# Fitting an antibody Fv to a DUF2283 protein

A site that mixes hydrophobic side chains with charged loops poses an awkward chemical problem: a binder has to cover the nonpolar surface without stranding polar groups that were comfortable in water. Here the target was a DUF2283 domain-containing protein from Bacillales, possibly a single domain of it, and the binder was an antibody Fv. All structures and binding effects below came from computational prediction, and none was measured.

Target sequence: MYVQKENEKINYDKEHDVLYIFIGPPRMAYEDEVSPGIFLRKDDDTDEVIGAIIMGYRKIDIDHLINVIPFQIDFKRINEQFIN

Starting Fv: VH: QVQLLESGGKLVKPGGSLRLSCAASGFTDDDDSGIWIRQAPGKGLEWISYIGSLGLISIYADSLMGRFTISRDNAKNSLYLQMNSLRTEDTAVYYCAREDVVYDDGGTEIEKIAHWGQGTLVTVSS VL: DIVMTQSPLSLPVTPGEPASISCRSSQSLLYSDGNNYLEWYLQKPGQSPQLLIYLASNRASGVPDRFSGSGSGTDFTLKISRVEAEDAGVYYCMQTYEFRRTFGGGTKVEIK

Folding the sequences together gives this model.
Amino acid sequence: MYVQKENEKINYDKEHDVLYIFIGPPRMAYEDEVSPGIFLRKDDDTDEVIGAIIMGYRKIDIDHLINVIPFQIDFKRINEQFIN
Amino acid sequence: QVQLLESGGKLVKPGGSLRLSCAASGFTDDDDSGIWIRQAPGKGLEWISYIGSLGLISIYADSLMGRFTISRDNAKNSLYLQMNSLRTEDTAVYYCAREDVVYDDGGTEIEKIAHWGQGTLVTVSS
Amino acid sequence: DIVMTQSPLSLPVTPGEPASISCRSSQSLLYSDGNNYLEWYLQKPGQSPQLLIYLASNRASGVPDRFSGSGSGTDFTLKISRVEAEDAGVYYCMQTYEFRRTFGGGTKVEIK
């Protein structure tokens, strides 16, 4: 049932180059585009950031992602484990 | 039986750095998030940082962003807190904690802090 | 951040008598799933905190049934129906409504 039973989920759509990040237990969320192709997942009730959706991931400057995403991401490990 | 043990707390001077470790034993795969919480002498509890089960995403209390780094090594079942640019107001007992998952009547997944370490004292003084 | 306010700050109690501790949040902790995201902890002298209540009213495993939590929205209460000596310590509420948790200031329960 829970292949990933953790409160951290990373999913990479290789065909479309989209990185999905989910933080915490499942909650209803809306998407807030904070930069072209970069969306913050926000809790419907609290507006708290609970993830991100990054379109064009391989092409985006990592320094830009650090600037606009309010949580810390280990990009090196993500690239090693999910991208390459 | 789940056990968490912090280590590394000691006396350091302001501006110094210190790394805390938290070793876990007795955990199953349903323990997934790591947390650091601190308590200044004679004061209340303060949540300070969180790290996801894979160690890829971390979140910090606003007042501590940039000075502290949480990390984990799942092969060693260990949680870490790197503290830099320490200030006297960082003097506290530091607890590591792990969240358990429970489900309510409707099947909603709920996290709760069910496992706390014994704490390790960090003293920041000139 | 959500501010959690506890009262009283100190609560002397005679063994065998009831005790009641109040926790108030600066905003509602009632989420759209119908749950109030509020936890209660006890820190006994010289020990780390231990979970008593989650989702405002559910007792954690191993917690005696003399402990009960109630309330909704912004006002929450922890009750001890008959205080025992081992119940001495500092009680904290904590909201889990937001990911960045915050604790109340604590209520020290002393056995007279």
């Amino acid at each position: 049932m829970y292949v990933q039973k953790e409160n951290e989920k990373i999913n990479y759509d290789k065909e479309h180059d989209v990185l999905y990040i989910f933080i915490g237990p499942p909650r209803m969320a809306y998407e807030d585009e904070v930069s072209p192709g970069i969306f913050l997942r926000k809790d419907d009730d609290t507006d708290e950031v609970i993830g991100a959706i990054i379109m064009g991931y391989r092409k985006i400057d990592i320094d830009h992602l650090i600037n606009v995403i309010p949580f810390q991401i280990d990009f090196k490990r993500i690239n090693e484990q999910f991208i390459n | 039986q789940v056990q968490l043990l912090e280590s590394g707390g000691k006396l350091v001077k302001p501006g110094g750095s210190l790394r805390l470790s938290c070793a876990a034993s007795g955990f199953t795969d349903d323990d997934d998030s790591g947390i650091w919480i601190r308590q200044a002498p004679g004061k209340g509890l303060e949540w300070i940082s969180y790290i996801g089960s894979l160690g890829l995403i971390s979140i910090y209390a606003d007042s501590l962003m940039g000075r502290f780094t949480i990390s984990r090594d799942n092969a060693k079942n260990s949680l870490y807190l790197q503290m830099n640019s320490l200030r006297t107001e960082d003097t506290a007992v530091y607890y590591c904690a792990r969240e358990d998952v429970v489900y309510d009547d409707g099947g909603t997944e709920i996290e709760k802090i069910a496992h706390w370490g014994q704490g390790t004292l960090v003293t920041v003084s000139s | 951040d959500i501010v959690m306010t506890q009262s009283p700050l100190s609560l002397p109690v005679t063994p065998g008598e009831p005790a009641s501790i109040s926790c108030r949040s600066s905003q509602s902790l009632l989420y759209s799933d119908g749950n109030n995201y509020l936890e209660w902890y006890l820190q006994k002298p010289g020990q780390s905190p231990q979970l008593l209540i989650y989702l405002a009213s559910n007792r954690a495993s191993g917690v005696p049934d003399r402990f009960s939590g109630s309330g909704s929205g912004t006002d929450f209460t922890l009750k001890i129906s008959r205080v025992e000596a081992e119940d001495a310590g500092v009680y904290y509420c904590m909201q889990t409504y937001e990911f960045r948790r915050t604790f109340g200031g604590g209520t020290k329960v002393e056995i007279k």

Numbering runs sequentially along each chain. Binder residues are marked heavy or light, and unmarked residues belong to the target. Each trial was compared with the parent, the best design up to that point.

## 1. Heavy Y50W

Heavy Tyr50, in CDR-H2, only grazed Asn7, Ile23 and Gly24. With Y50W, the modelled complex seemed more tightly bound, and this became the parent.

The tryptophan packed against Asn7 and Ile23, probably because its larger ring spanned a gap that tyrosine left open. That apparently outweighed losing the heavy Glu111 hydrogen bond to Asn7 and the packing of light Phe99 on Glu48.

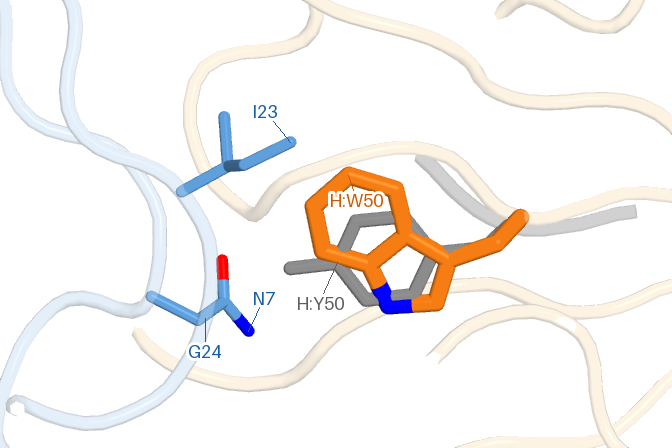
Heavy Y50W beside Asn7, Ile23 and Gly24, with the old side chain gray, the new one orange and target residues blue. Throughout, dashed lines are the polar contacts of just the one model drawn; the text counts only contacts that most of the models share.

## 2. Heavy V101T + E109L

In CDR-H3, heavy Val101 had no steady target contact, while heavy Glu109 lay against Pro25 and Pro26. When V101T + E109L went in, predicted affinity rose, and both mutations were carried forward.

Heavy Leu109 covered the same prolines, whose nonpolar rings plausibly suited it better than a carboxylate. Heavy Thr101 merely brushed Val3, Gln4 and Lys5, and light Tyr97 lost a backbone hydrogen bond to Arg27. The trial could not apportion the gain.

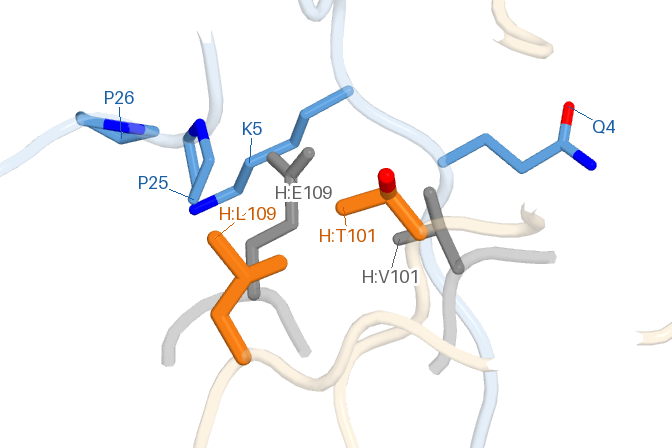
Heavy E109L and V101T with Gln4, Lys5, Pro25 and Pro26.

## 3. Heavy T101V + light F99Y

Heavy Thr101 sat at the fringe of the interface. Light Phe99, in CDR-L3, packed on Ile23 and made a backbone hydrogen bond to Glu48. For this mutant, predicted binding was diminished, so the parent stayed.

Light Tyr99 kept those contacts, added packing on Gly24 and Glu48, and hydrogen-bonded to the Gly24 backbone. Heavy Val101 made no steady contact, and heavy Ile57 lost Ile10. Burying a hydroxyl may have cost more than its bond repaid, but the contacts gave no clear explanation.

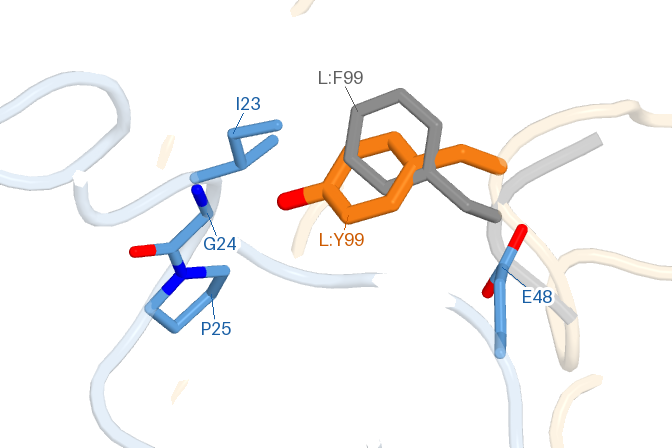
Light F99Y with Ile23, Gly24, Pro25 and Glu48.

## 4. Heavy S58D + T101A

Heavy Ser58, in CDR-H2, shared a backbone-to-backbone hydrogen bond with Gln72, and heavy Thr101 skimmed Val3, Gln4 and Lys5. With S58D + T101A, the modelled complex seemed far more loosely bound, and the pair was dropped.

Heavy Asp58 kept the bond and also packed on Gln72, while heavy Ala101 had no steady partner. So little was lost that the contacts could not account for the fall. One possibility was the cost of partly burying an unpaired carboxylate.

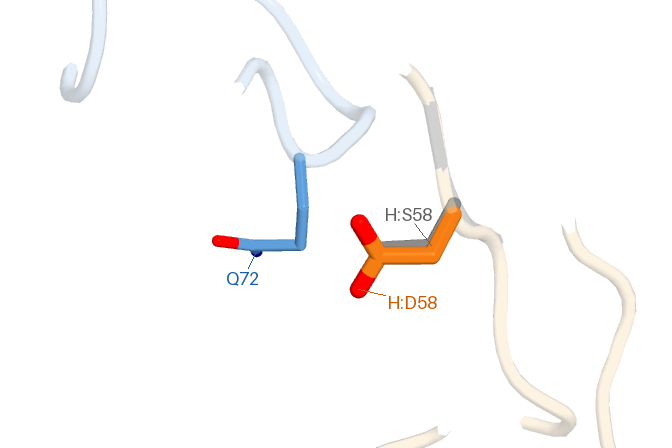
Heavy S58D beside Gln72.

## 5. Heavy Y103F

Heavy Tyr103, in CDR-H3, rested on Val3. When Y103F removed its hydroxyl, predicted affinity held, and the parent was retained.

The phenylalanine made no steady target contact, suggesting that the touch on Val3 had been worth little.

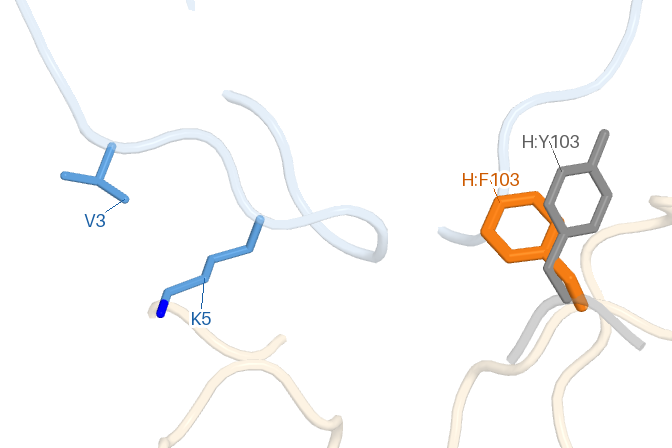
Heavy Y103F with Val3 and Lys5.

## 6. Heavy L56Y

Heavy Leu56, in CDR-H2, packed on Arg77 and Ile78 of a target helix, and its backbone hydrogen-bonded to Glu8 and Asp74. In mutant L56Y, predicted binding was preserved, and the parent stayed.

Tyrosine kept all of this and also packed on Val3, Glu8, Ile10 and Phe82. However, heavy Leu54 stopped packing on Glu8, and heavy Gly55 lost its backbone bond to Arg77. The ring's extra reach may have been offset by disturbing its own loop.

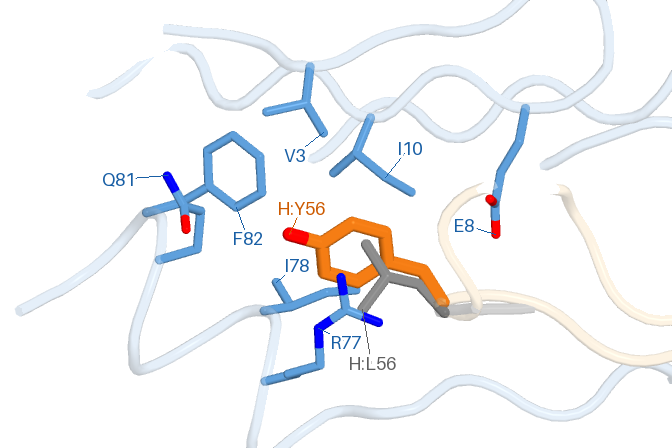
Heavy L56Y among Val3, Glu8, Ile10, Arg77, Ile78, Gln81 and Phe82.

## 7. Heavy D31Y + W50Y

Heavy Asp31, in CDR-H1, made a backbone hydrogen bond to Asn7 but sat near the like charge of Glu6. Heavy Trp50 packed on Asn7 and Ile23. With D31Y + W50Y, the modelled complex seemed more loosely bound, and neither was kept.

Heavy Tyr31 only grazed Lys5. Heavy Tyr50 hydrogen-bonded to the Asn7 backbone but gave up the packing, and heavy Ile57 lost Ile10. Any relief from charge repulsion was apparently too small to cover these losses.

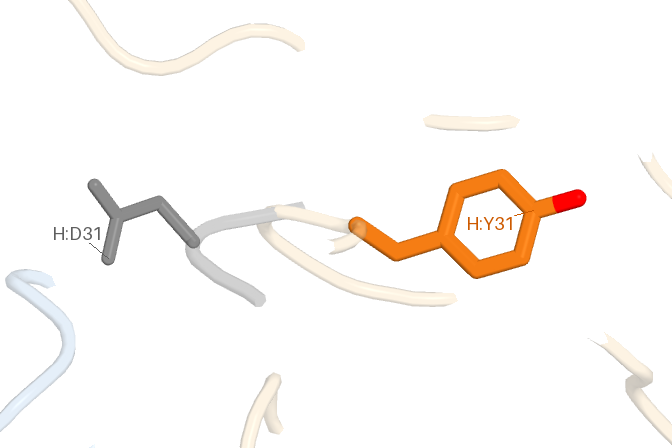
Heavy D31Y, with the old binder laid onto the new pose and no target residue close enough to draw.

## 8. Heavy G52K + S53D

In CDR-H2, heavy Gly52 lightly touched Asn7 and Glu8. Heavy Ser53 bonded to both through its backbone and to Asn7 through its side chain. When G52K + S53D went in, predicted affinity fell sharply, and the pair was discarded.

Heavy Lys52 just brushed Lys9 and Phe22, and heavy Asp53 kept none of the serine's hydrogen bonds. Heavy Asp31 and heavy Trp50 lost contacts with Asn7, and heavy Leu54 lost its bond to Glu8. Two larger, charged side chains had probably pried this close-fitting network apart.

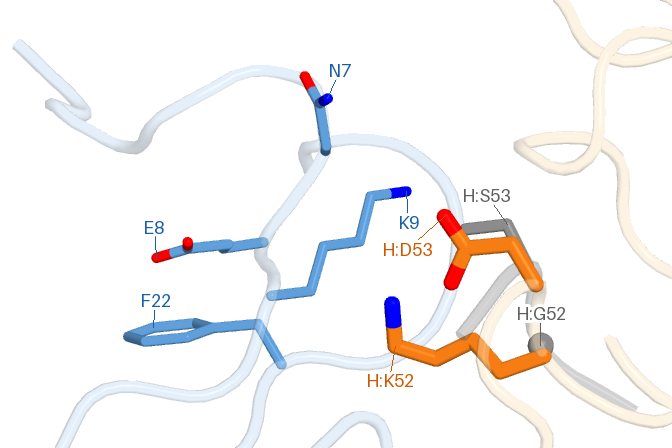
Heavy G52K and S53D with Asn7, Glu8, Lys9 and Phe22.

## 9. Light Y97L + E98R

In CDR-L3, light Tyr97 packed on Thr46, and light Glu98 pressed against Glu48, one negative charge beside another. For mutant Y97L + E98R, predicted binding was enhanced, and it became the parent.

Light Leu97 still packed on Thr46 and made a backbone hydrogen bond to Arg27. Light Arg98 packed on Thr46 and Glu48 and bonded to the Thr46 backbone. Light Phe99 gained Gly24, while light Arg100 lost its backbone bond to Glu48. Relief of the repulsion was a likely contributor, though neither mutation was tested alone.

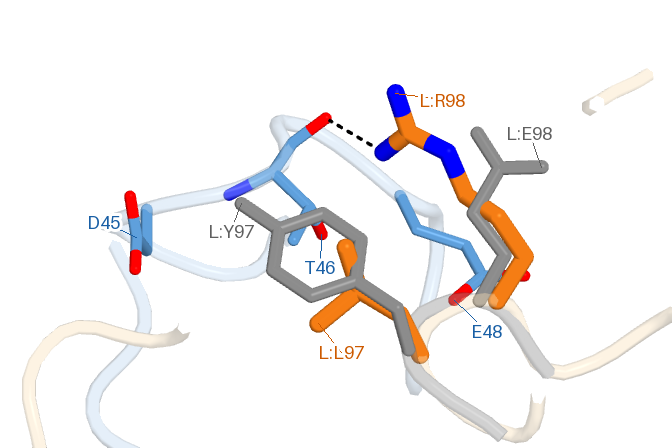
Light Y97L and E98R with Asp45, Thr46 and Glu48.

## 10. Light Y31F + L97F

Light Tyr31, in CDR-L1, packed on Arg27, Asp43, Asp45 and Thr46 and hydrogen-bonded to Asp43. Light Leu97 contacted Arg27 and Thr46. With Y31F + L97F, the modelled complex seemed more loosely bound, so the parent stood.

Light Phe97 reproduced the leucine's contacts, but light Phe31 kept only Arg27 and Asp45. Suspicion fell on the missing hydroxyl, a natural donor for Asp43, although the second ring could also have contributed.

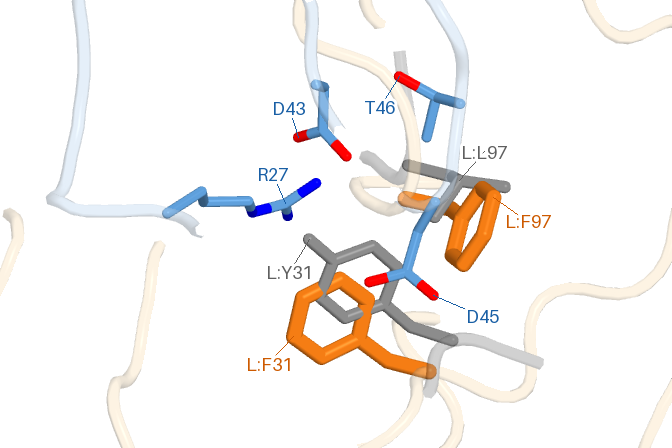
Light Y31F and L97F with Arg27, Asp43, Asp45 and Thr46.

## 11. Heavy G52Y + V102Q

Heavy Gly52 lay alongside Asn7 and Glu8, while heavy Val102, in CDR-H3, had no steady target contact. When G52Y + V102Q went in, predicted affinity dropped steeply, and both were dropped from consideration.

Heavy Gln102 still found no partner. Heavy Tyr52 packed on Lys9, but heavy Asp31 lost Lys5 and Asn7, and heavy Trp50 lost Asn7. The resemblance to trial 8 suggested that heavy position 52 had no room for bulk, though both trials included another mutation.

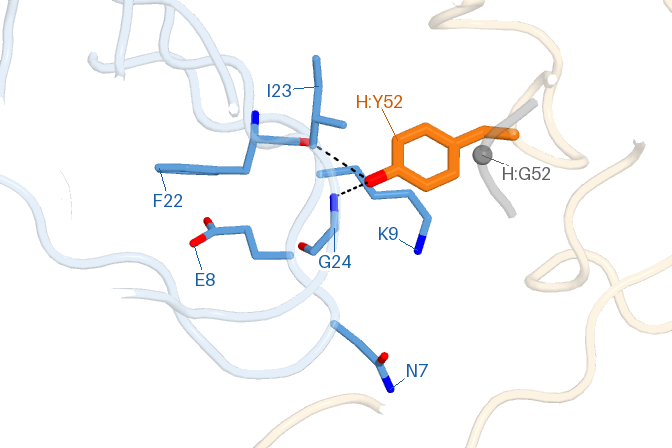
Heavy G52Y with Asn7, Glu8, Lys9, Phe22, Ile23 and Gly24.

## 12. Heavy W50Y

Heavy Trp50 still packed on Asn7 and Ile23. In the single mutant W50Y, predicted binding was diminished, and tryptophan stayed.

Tyrosine again exchanged that packing for a hydrogen bond to the Asn7 backbone. Together with trial 1, this suggested that broad ring contact was worth more here than the polar bond.

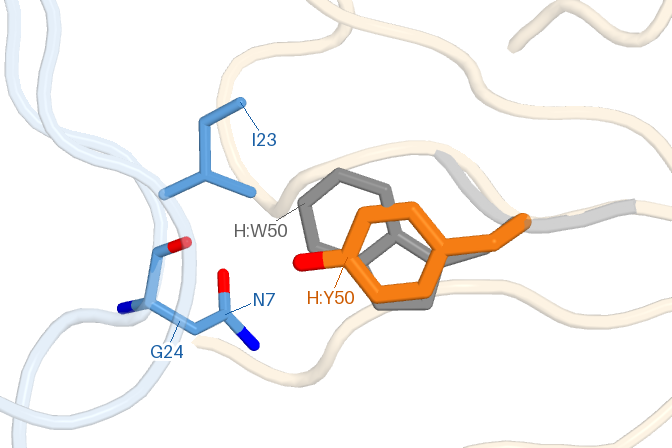
Heavy W50Y with Asn7, Ile23 and Gly24.

## 13. Heavy D31S + E111K

Heavy Asp31 packed on Lys5 and bonded to Asn7 through its backbone. Heavy Glu111, in CDR-H3, rested on Pro25. With D31S + E111K, the modelled complex seemed just as tightly bound, and the parent was kept.

Heavy Ser31 retained only the backbone bond, and heavy Lys111 had no steady contact. Heavy Leu109, light Leu97 and light Arg98 also shed contacts. These interactions were presumably minor, or were offset in ways the contacts did not reveal.

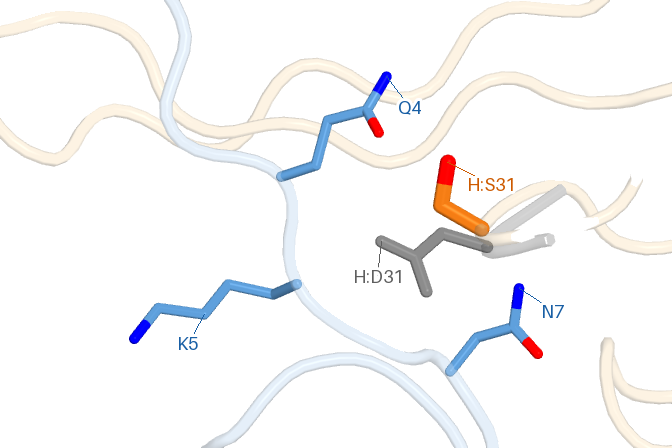
Heavy D31S with Gln4, Lys5 and Asn7.

## 14. Heavy T101V + light R98L

Heavy Thr101 now brushed Lys5 and Asn7. Light Arg98 packed on Thr46 and Glu48 and bonded to the Thr46 backbone. When both mutations went in, predicted affinity held, and the parent remained.

Heavy Val101 again lacked steady contact, and light Leu98 kept the packing without the hydrogen bond. Unless the two changes cancelled, avoiding an acid beside Glu48 seemed to matter more than supplying a positive charge.

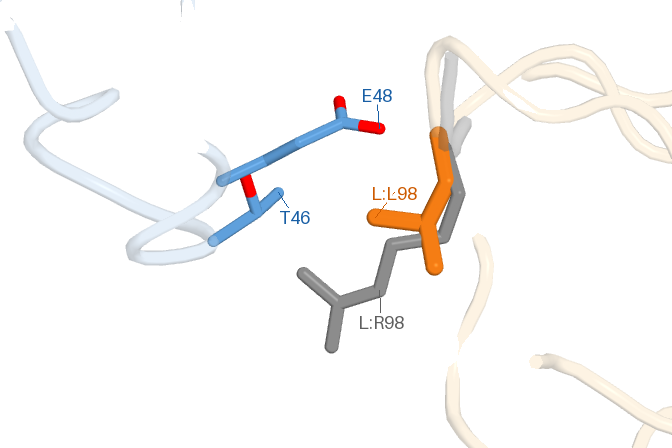
Light R98L with Thr46 and Glu48.

## 15. Heavy S33N + I57V

Heavy Ser33, in CDR-H1, grazed Asn7. Heavy Ile57, in CDR-H2, packed among Glu8, Ile10, Ile21, Ile23, Phe71 and Ile73, with a backbone bond to Glu8. For mutant S33N + I57V, predicted binding was diminished, and the pair was not kept.

Heavy Asn33 hydrogen-bonded to Asn7, but heavy Val57, one carbon smaller, no longer reached Ile10, Ile21 or Ile73. Heavy Trp50 also lost Ile23, and heavy Asp31 lost Lys5. An underfilled hydrophobic pocket was a plausible cause, though the asparagine could have shared the blame.

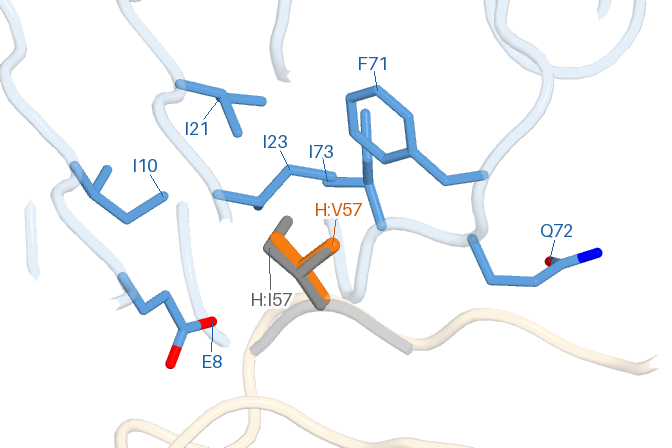
Heavy I57V among Glu8, Ile10, Ile21, Ile23, Phe71, Gln72 and Ile73.

## The resulting design and what the target favored

The best design came from trial 9 and carried heavy Y50W + V101T + E109L and light Y97L + E98R. It was predicted to bind far better than the starting Fv, with a confidently modelled interface.

Final Fv: VH: QVQLLESGGKLVKPGGSLRLSCAASGFTDDDDSGIWIRQAPGKGLEWISWIGSLGLISIYADSLMGRFTISRDNAKNSLYLQMNSLRTEDTAVYYCAREDTVYDDGGTLIEKIAHWGQGTLVTVSS VL: DIVMTQSPLSLPVTPGEPASISCRSSQSLLYSDGNNYLEWYLQKPGQSPQLLIYLASNRASGVPDRFSGSGSGTDFTLKISRVEAEDAGVYYCMQTLRFRRTFGGGTKVEIK

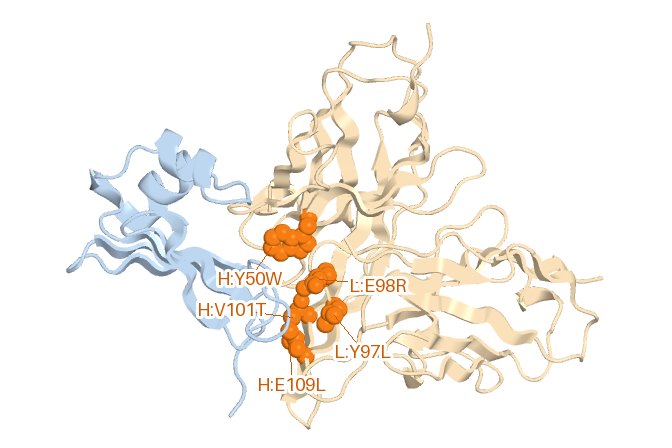
The whole final complex, with the target pale blue, the binder pale orange and side chains that differ from the start as orange spheres.

The predictions favored an interface centered on CDR-H2, with the backbone of heavy residues 53 to 58 bonding to Asn7, Glu8, Gln72, Asp74 and Arg77. The clearest preference was for tryptophan at heavy 50, over Asn7 and Ile23. Paired mutations pointed to glycine and serine at heavy 52 and 53, isoleucine filling the pocket at heavy 57, and leucine at heavy 109 against the prolines. Heavy 56 accepted leucine or tyrosine.

On the light chain, they favored Tyr31 bonding to Asp43, Leu97 on Thr46, arginine or leucine at 98, and Phe99 on Ile23. The changes to avoid, all inferred from pairs, were bulk at heavy 52, aspartate at heavy 53 or 58, a shorter side chain at heavy 57, loss of the light Tyr31 hydroxyl, and an acid at light 98 facing Glu48.